The target was a HIT family protein from Pseudomonas aeruginosa.

Target sequence: MIYSDDMANIIADAYPVSPGHLLITPRCHYPTLFDVPAEEQRHLLSLINQAKDLIGRFHCPDGYNVGINNGAAAGQTVPHVHIHVIPRYDGDAEDPRGRVRWVIPDKAKYWP

Starting 92-residue minibinder: SEAGLSDEELNKLFREKYRSEFEVLQALVEKLREKGLTDFADYAKEGIESLPTQGRRKYRKLMKKGVSEEEAVEKAKELVGKRIEDMTKAMQ

The two are predicted to dock like this:
């Protein structure tokens, strides 16, 4: 655990997409974000800022992607909530546009 | 493609500028391990190991923008120095 409180943990991703990639997970078991009680959802969201700050202390990202896979149809492989905080660096992708939209590749582009 | 300083030259500048500070950072990582904060120590160590890369990225970004080499070097050193301060604070 890199950070821990009574509701949640912040851990390093075992398979980081980029340098500094962090995960936020609730301490209690919830399969998806939608199973998390409202108060804990607010706390998890507030920890995104803490994860960003922690990444910024050890790395120099130019941007971030934040995402959650909820359910097998969305590619969730571990049935427990994981909020991904993925630092991004200029030039780490040829064309960074649309990132989240690429969950459905045929539908991602909205530009020429 | 050989305009400006090479990666090795930049790494040497950063290591020489901040030699004692890097030693302090490594000692702080070991103190975290001694306290049983192994995951945080590993994360911090990865950040420390990435410092030369962070400095080089700053340098090359500025050179691409047309900043003089002298200014780009100084700004990259300043960034590395600020990162060292932030890391020290985060590990204490």
């Amino acid at each position: 655990m890199i950070y821990s409180d009574d509701m949640a943990n912040i851990i390093a991703d075992a398979y980081p997409v980029s340098p500094g990639h962090l995960l936020i997970t609730p301490r209690c078991h919830y399969p998806t974000l939608f199973d998390v009680p409202a108060e804990e959802q607010r706390h998890l969201l507030s920890l995104i800022n803490q994860a960003k700050d922690l990444i910024g202390r050890f790395h120099c990202p130019d941007g971030y992607n934040v995402g959650i896979n909820n359910g097998a149809a969305a590619g969730q492989t571990v049935p427990h909530v994981h909020i991904h905080v993925i630092p991004r660096y200029d030039g780490d992708a040829e064309d960074p546009r649309g990132r989240v939209r690429w969950v459905i590749p045929d539908k991602a582009k909205y530009w020429p | 493609s050989e305009a400006g300083l090479s990666d090795e030259e930049l790494n040497k500048l950063f290591r020489e500028k901040y030699r004692s500070e890097f030693e302090v950072l490594q000692a702080l990582v070991e103190k975290l391990r001694e306290k049983g904060l192994t995951d945080f120590a590993d994360y911090a160590k990865e950040g420390i190991e990435s410092l030369p890369t962070q400095g080089r990225r700053k340098y090359r970004k500025l050179m691409k923008k047309g900043v003089s080499e002298e200014e780009a070097v100084e700004k990259a050193k300043e960034l590395v120095g600020k990162r060292i301060e932030d890391m020290t604070k985060a590990m204490q």

The site included the target's helical stretch from Leu54 to Phe58, with Met1, Ile2, Gly20 and Leu22 toward one side and Cys60, Asp62, Tyr89 and Asp90 toward the other. The binder met it with its second and third helices. All structures and effects here came from prediction, not measurement, and real binding may differ. Each variant was built on the reference, meaning the best design up to that point.

## Variant 1: position 87

Glutamine in place of Met87 presumably left the binder on par with the reference. Methionine, on the third helix, had rested against target Phe58. The similarly sized glutamine kept that contact and hydrogen-bonded to the Phe58 backbone, perhaps offsetting the cost of a polar group there.

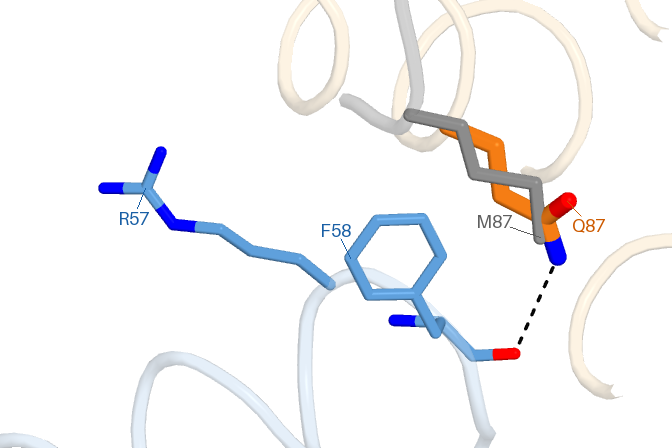
Glutamine in place of Met87 near target Arg57 and Phe58, with the old side chain gray, the new one orange and target residues blue. In every panel, a dashed line is a polar contact in that particular model; the description keeps to bonds found in a majority of the models.

## Variant 2: position 61

Next came arginine in place of Lys61, and the binder was predicted to hold as tightly as the reference. Either side chain reached from the second helix to form salt bridges with target Asp62 and Asp90, so this acidic pair seemed to accept either cation.

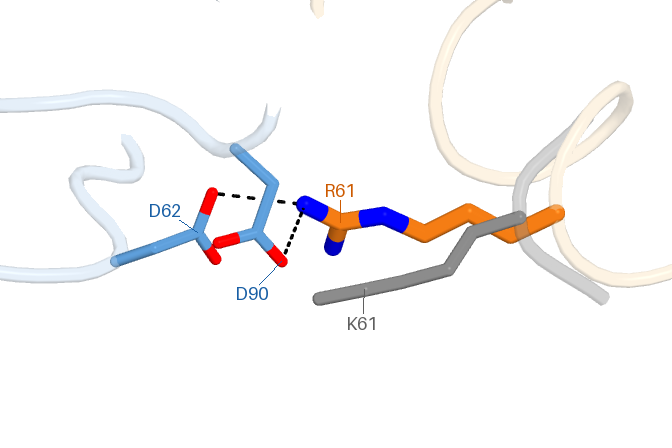
Arginine in place of Lys61, with target Asp62 and Asp90.

## Variant 3: position 57

Consider phenylalanine in place of the binder's Arg57: predicted affinity barely moved. This second-helix arginine had paired with target Asp62 and leaned on Tyr89. The ring gave up the salt bridge but lay against target Tyr89, Gly91 and Asp92, which may have compensated, as may small contact changes elsewhere.

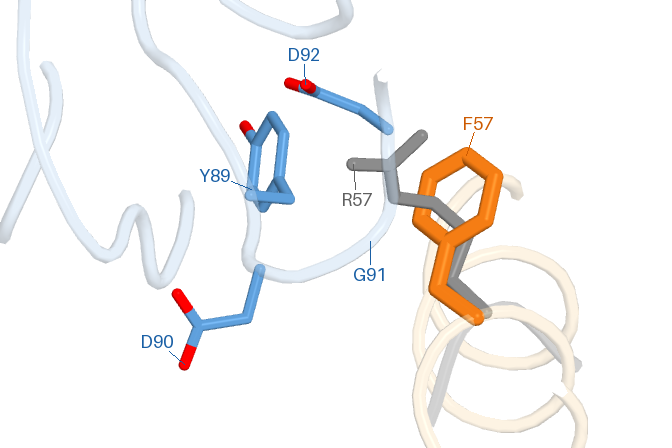
Phenylalanine in place of Arg57 near target Tyr89, Asp90, Gly91 and Asp92, with the old binder laid onto the new pose.

## Variant 4: position 44

Glutamate in place of Ala44 was highly unfavorable for predicted binding. The second-helix alanine had sat against target Phe58, whereas the variant could not be placed reliably on the target. A larger, charged group probably fitted poorly beside that ring.

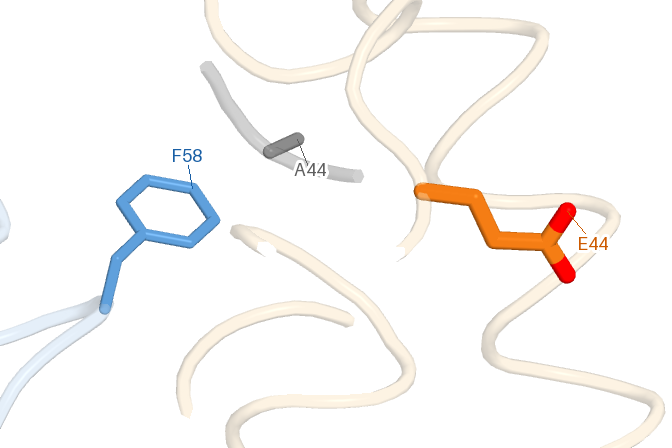
Glutamate in place of Ala44 near target Phe58, with the variant laid onto the earlier design's pose.

## Variant 5: position 43

The binder was given leucine in place of Tyr43, and its modelled grip loosened. From the second helix, tyrosine had spanned target Ile2, Gly20, Leu22, Leu54 and Phe58, hydrogen-bonding to the Gly20 backbone. Leucine kept Leu22 and Phe58 and picked up His59, including a backbone hydrogen bond, but the binder shifted and its Gln54 lost hold. Tyrosine's reach and hydroxyl were likely missed.

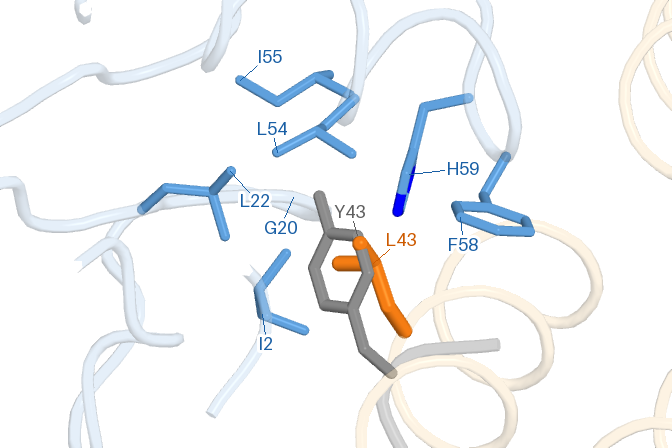
Leucine in place of Tyr43, with target Ile2, Gly20, Leu22, Leu54, Ile55, Phe58 and His59.

## Variant 6: position 57

Lysine in place of the binder's Arg57 presumably made it inferior to the reference. Lysine held neither target Asp62 nor Tyr89, and the binder's Lys61 lost its bridge to Asp90. Since phenylalanine had been tolerated, a flat group against Tyr89 may have mattered more than positive charge.

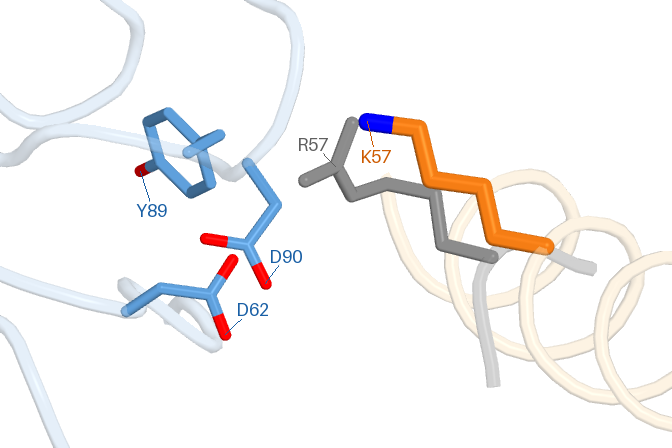
Lysine in place of Arg57, with target Asp62, Tyr89 and Asp90.

## Variant 7: position 37

Here the mutation was arginine in place of Leu37, giving a predicted tighter binder. Leucine, in the loop before the second helix, had made no lasting target contact. The longer, polar arginine hydrogen-bonded to the backbone of target Ile2, plausibly securing the edge of the interface. This became the reference.

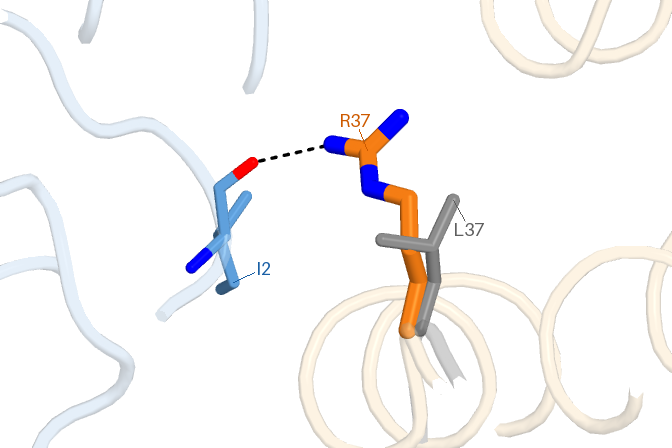
Arginine in place of Leu37, with target Ile2.

## Variant 8: positions 44 and 83

Take proline in place of Ala44 together with lysine in place of Arg83: predicted affinity fell sharply. Proline still touched target Phe58. On the third helix, lysine kept arginine's hydrogen bonds to the target's Gly56 and His59 backbone, while trading contact with Arg57 for Cys60. Binder Arg37, Phe40 and Asp86 each lost a contact. Proline may have distorted the second helix, though neither mutation was tested alone.

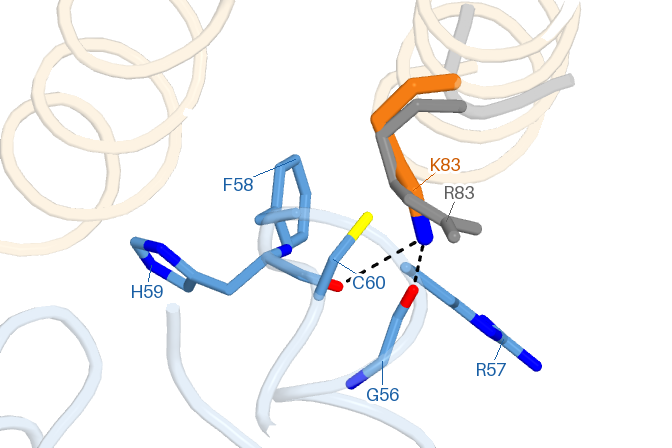
Lysine in place of Arg83, with target Gly56 through Cys60.

## Variant 9: position 87

Tyrosine in place of Met87 was predicted to be very unfavorable for binding. Methionine's contact with target Phe58 gave way to a complex with no dependable arrangement. A bulky, rigid ring probably could not fit where flexible methionine and glutamine had.

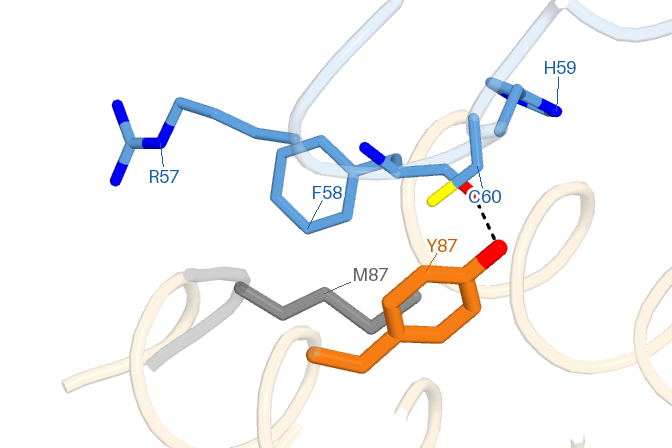
Tyrosine in place of Met87, with target Arg57 through Cys60.

## Variant 10: position 40

With glutamate in place of Phe40, the binder's computed grip weakened. This second-helix ring had nestled against target Ile2, Leu54 and Phe58, while glutamate only grazed Ile2. The binder moved, and its Arg37 and Gln54 lost their hydrogen bonds. A carboxylate was likely a poor match for this greasy patch.

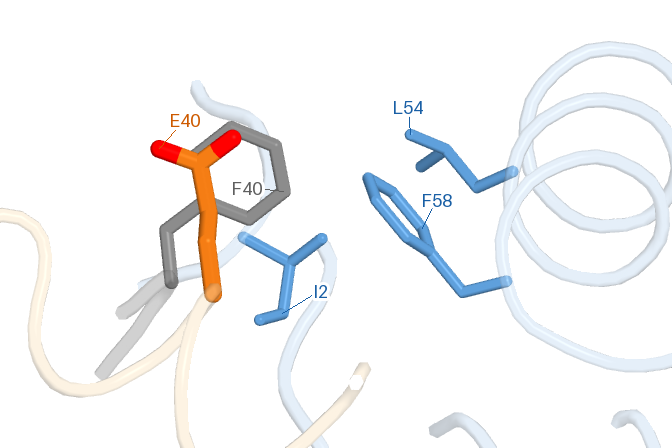
Glutamate in place of Phe40, with target Ile2, Leu54 and Phe58.

## Variant 11: positions 83 and 89

Methionine in place of Arg83, plus glutamate in place of Lys89, presumably made the binder superior to the reference. Methionine gave up arginine's backbone hydrogen bonds and settled against target His59 and Cys60. Further along the third helix, lysine had only brushed target Arg57, whereas glutamate formed a salt bridge with it. Nonpolar packing, better charge pairing or both could have helped, even though binder Gln54 lost a hydrogen bond. Both mutations were carried forward.

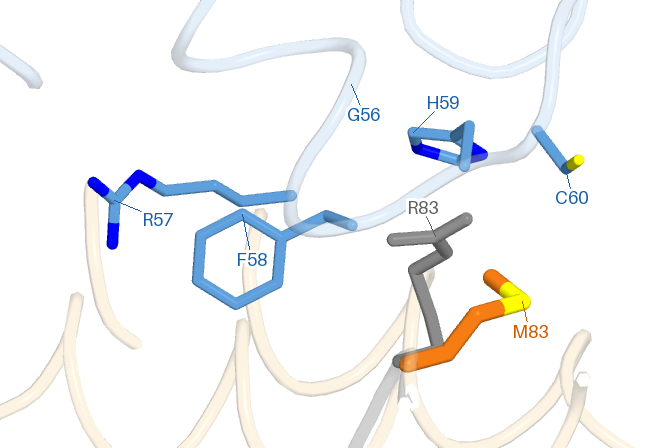
Methionine in place of Arg83, with target Gly56 through Cys60.

## Variant 12: position 51

This time it was methionine in place of Leu51, and modelled binding was about as tight as the reference's. Neither second-helix side chain engaged the target consistently. Binder Leu79 lost touch with target Cys60 at no evident cost, and the reference stayed.

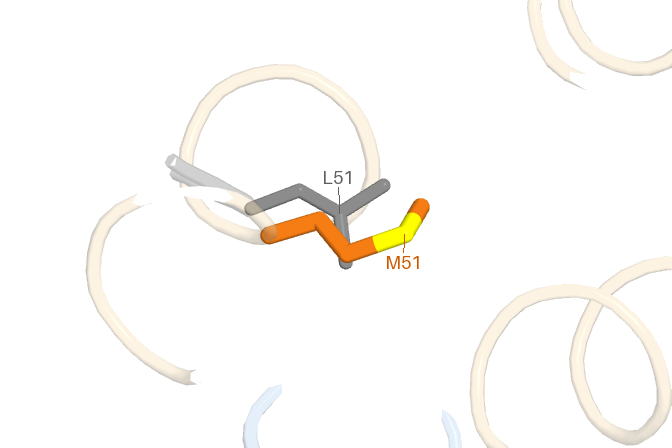
Methionine in place of Leu51, with no target residue close enough to draw.

## Variant 13: position 40

Consider leucine in place of Phe40, which lowered predicted affinity. Leucine still met target Phe58 but no longer reached Ile2 or Leu54. Taken with the glutamate result, this suggested that the position needed a large surface as well as nonpolar character.

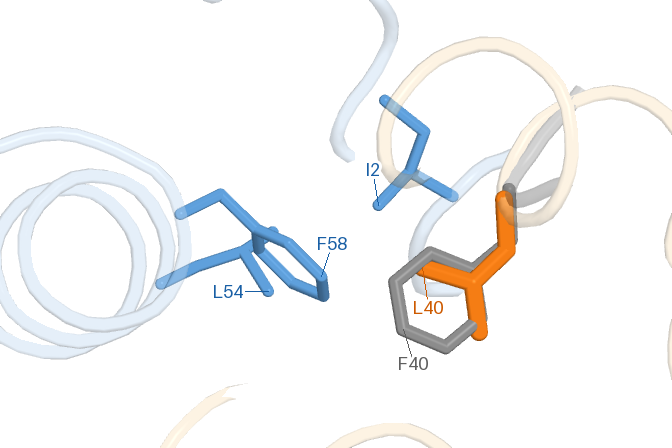
Leucine in place of Phe40, with target Ile2, Leu54 and Phe58.

## Variant 14: position 86

Lysine in place of Asp86 was favorable for predicted binding. Both third-helix side chains lay against target Arg57. The contacts did not explain the gain: lysine brought like charges together, binder Glu89 lost its salt bridge, and binder Phe40 lost target Leu54. The variant became the new reference.

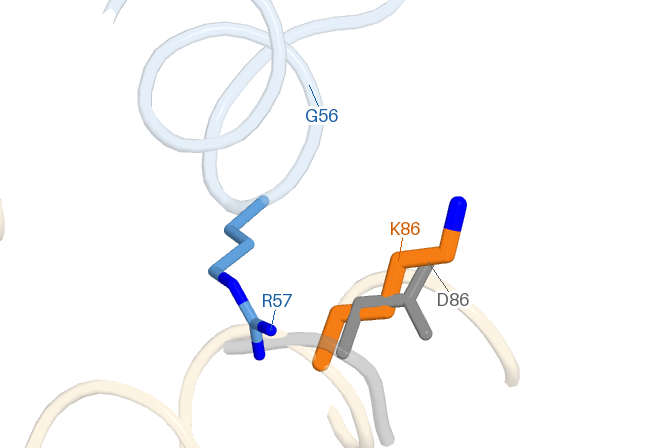
Lysine in place of Asp86, with target Gly56 and Arg57.

## Variant 15: position 87

The updated binder received glutamine in place of Met87, and its expected grip slackened. As before, glutamine kept methionine's contact with target Phe58 and added a hydrogen bond to its backbone. Those contacts did not account for the different outcome, though the mutations since adopted at nearby binder positions 83, 86 and 89 may have changed what was tolerated.

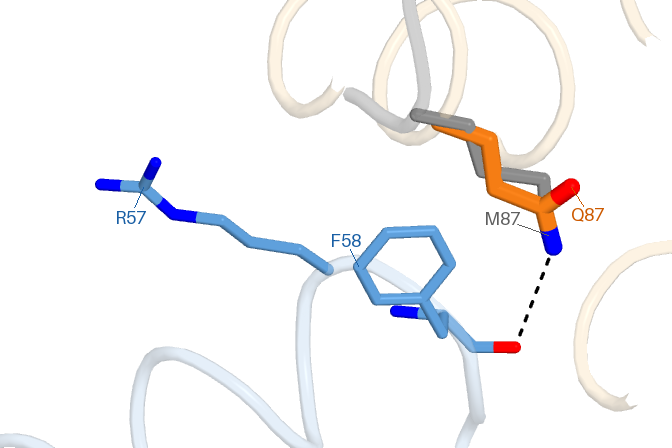
Glutamine in place of Met87 in the updated binder, with target Arg57 and Phe58.

## Variant 16: position 83

Tyrosine in place of Met83 presumably left the binder weaker than the reference. Methionine had by then been touching target Phe58, His59 and Cys60. Tyrosine kept the latter two, reached Arg57 and hydrogen-bonded to the His59 backbone, but lost Phe58. The flexible chain may simply have followed this surface better.

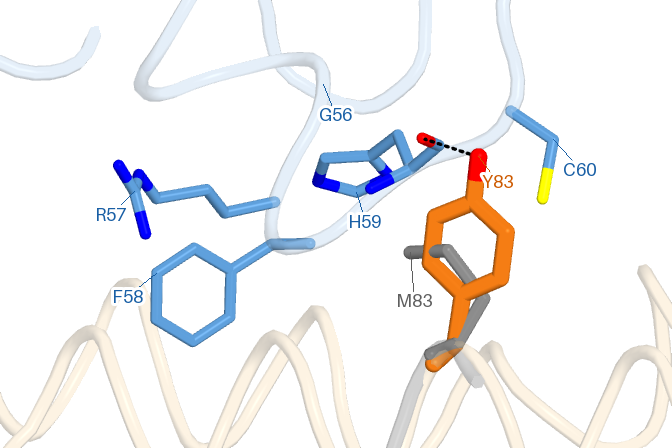
Tyrosine in place of Met83, with target Gly56 through Cys60.

## The resulting design

The best design was variant 14, carrying Arg37, Met83, Lys86 and Glu89. It was predicted to bind far better than the starting binder, with a confidently modelled interface.

Final sequence: SEAGLSDEELNKLFREKYRSEFEVLQALVEKLREKGRTDFADYAKEGIESLPTQGRRKYRKLMKKGVSEEEAVEKAKELVGKMIEKMTEAMQ

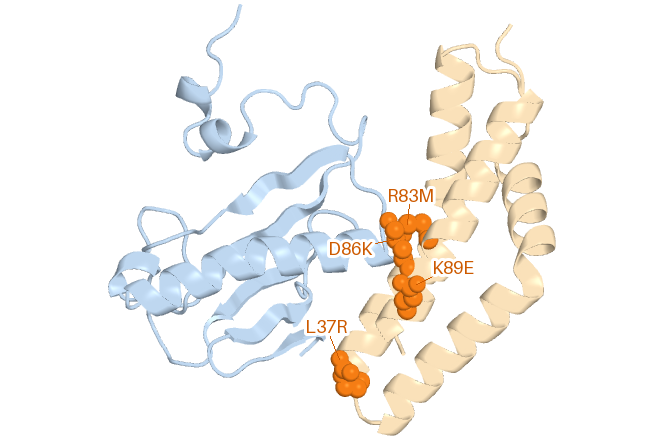
The final complex, with the target pale blue, the binder pale orange and side chains that differ from the start as orange spheres.

The predictions favored a nonpolar collar around target Phe58, formed by binder Phe40, Tyr43, Ala44, Met83, Met87, Ala90 and Met91. Within it, they preferred aromatic rings at 40 and 43, small alanine at 44, and flexible methionine at 83 and 87.

At the binder's rim, they favored arginine at 37 to reach the target's Ile2 backbone, a flat side chain (arginine or phenylalanine) at 57 against target Tyr89, and either lysine or arginine at 61 for target Asp62 and Asp90. Lysine at 86 was preferred for unclear reasons, and glutamate at 89 was supported only together with Met83.

The predictions argued against glutamate at 40 or 44, leucine at 40 or 43, tyrosine at 83 or 87, lysine at 57 and, tentatively, proline at 44. Near target Phe58, a new backbone hydrogen bond was not enough to improve on a well-fitting nonpolar side chain.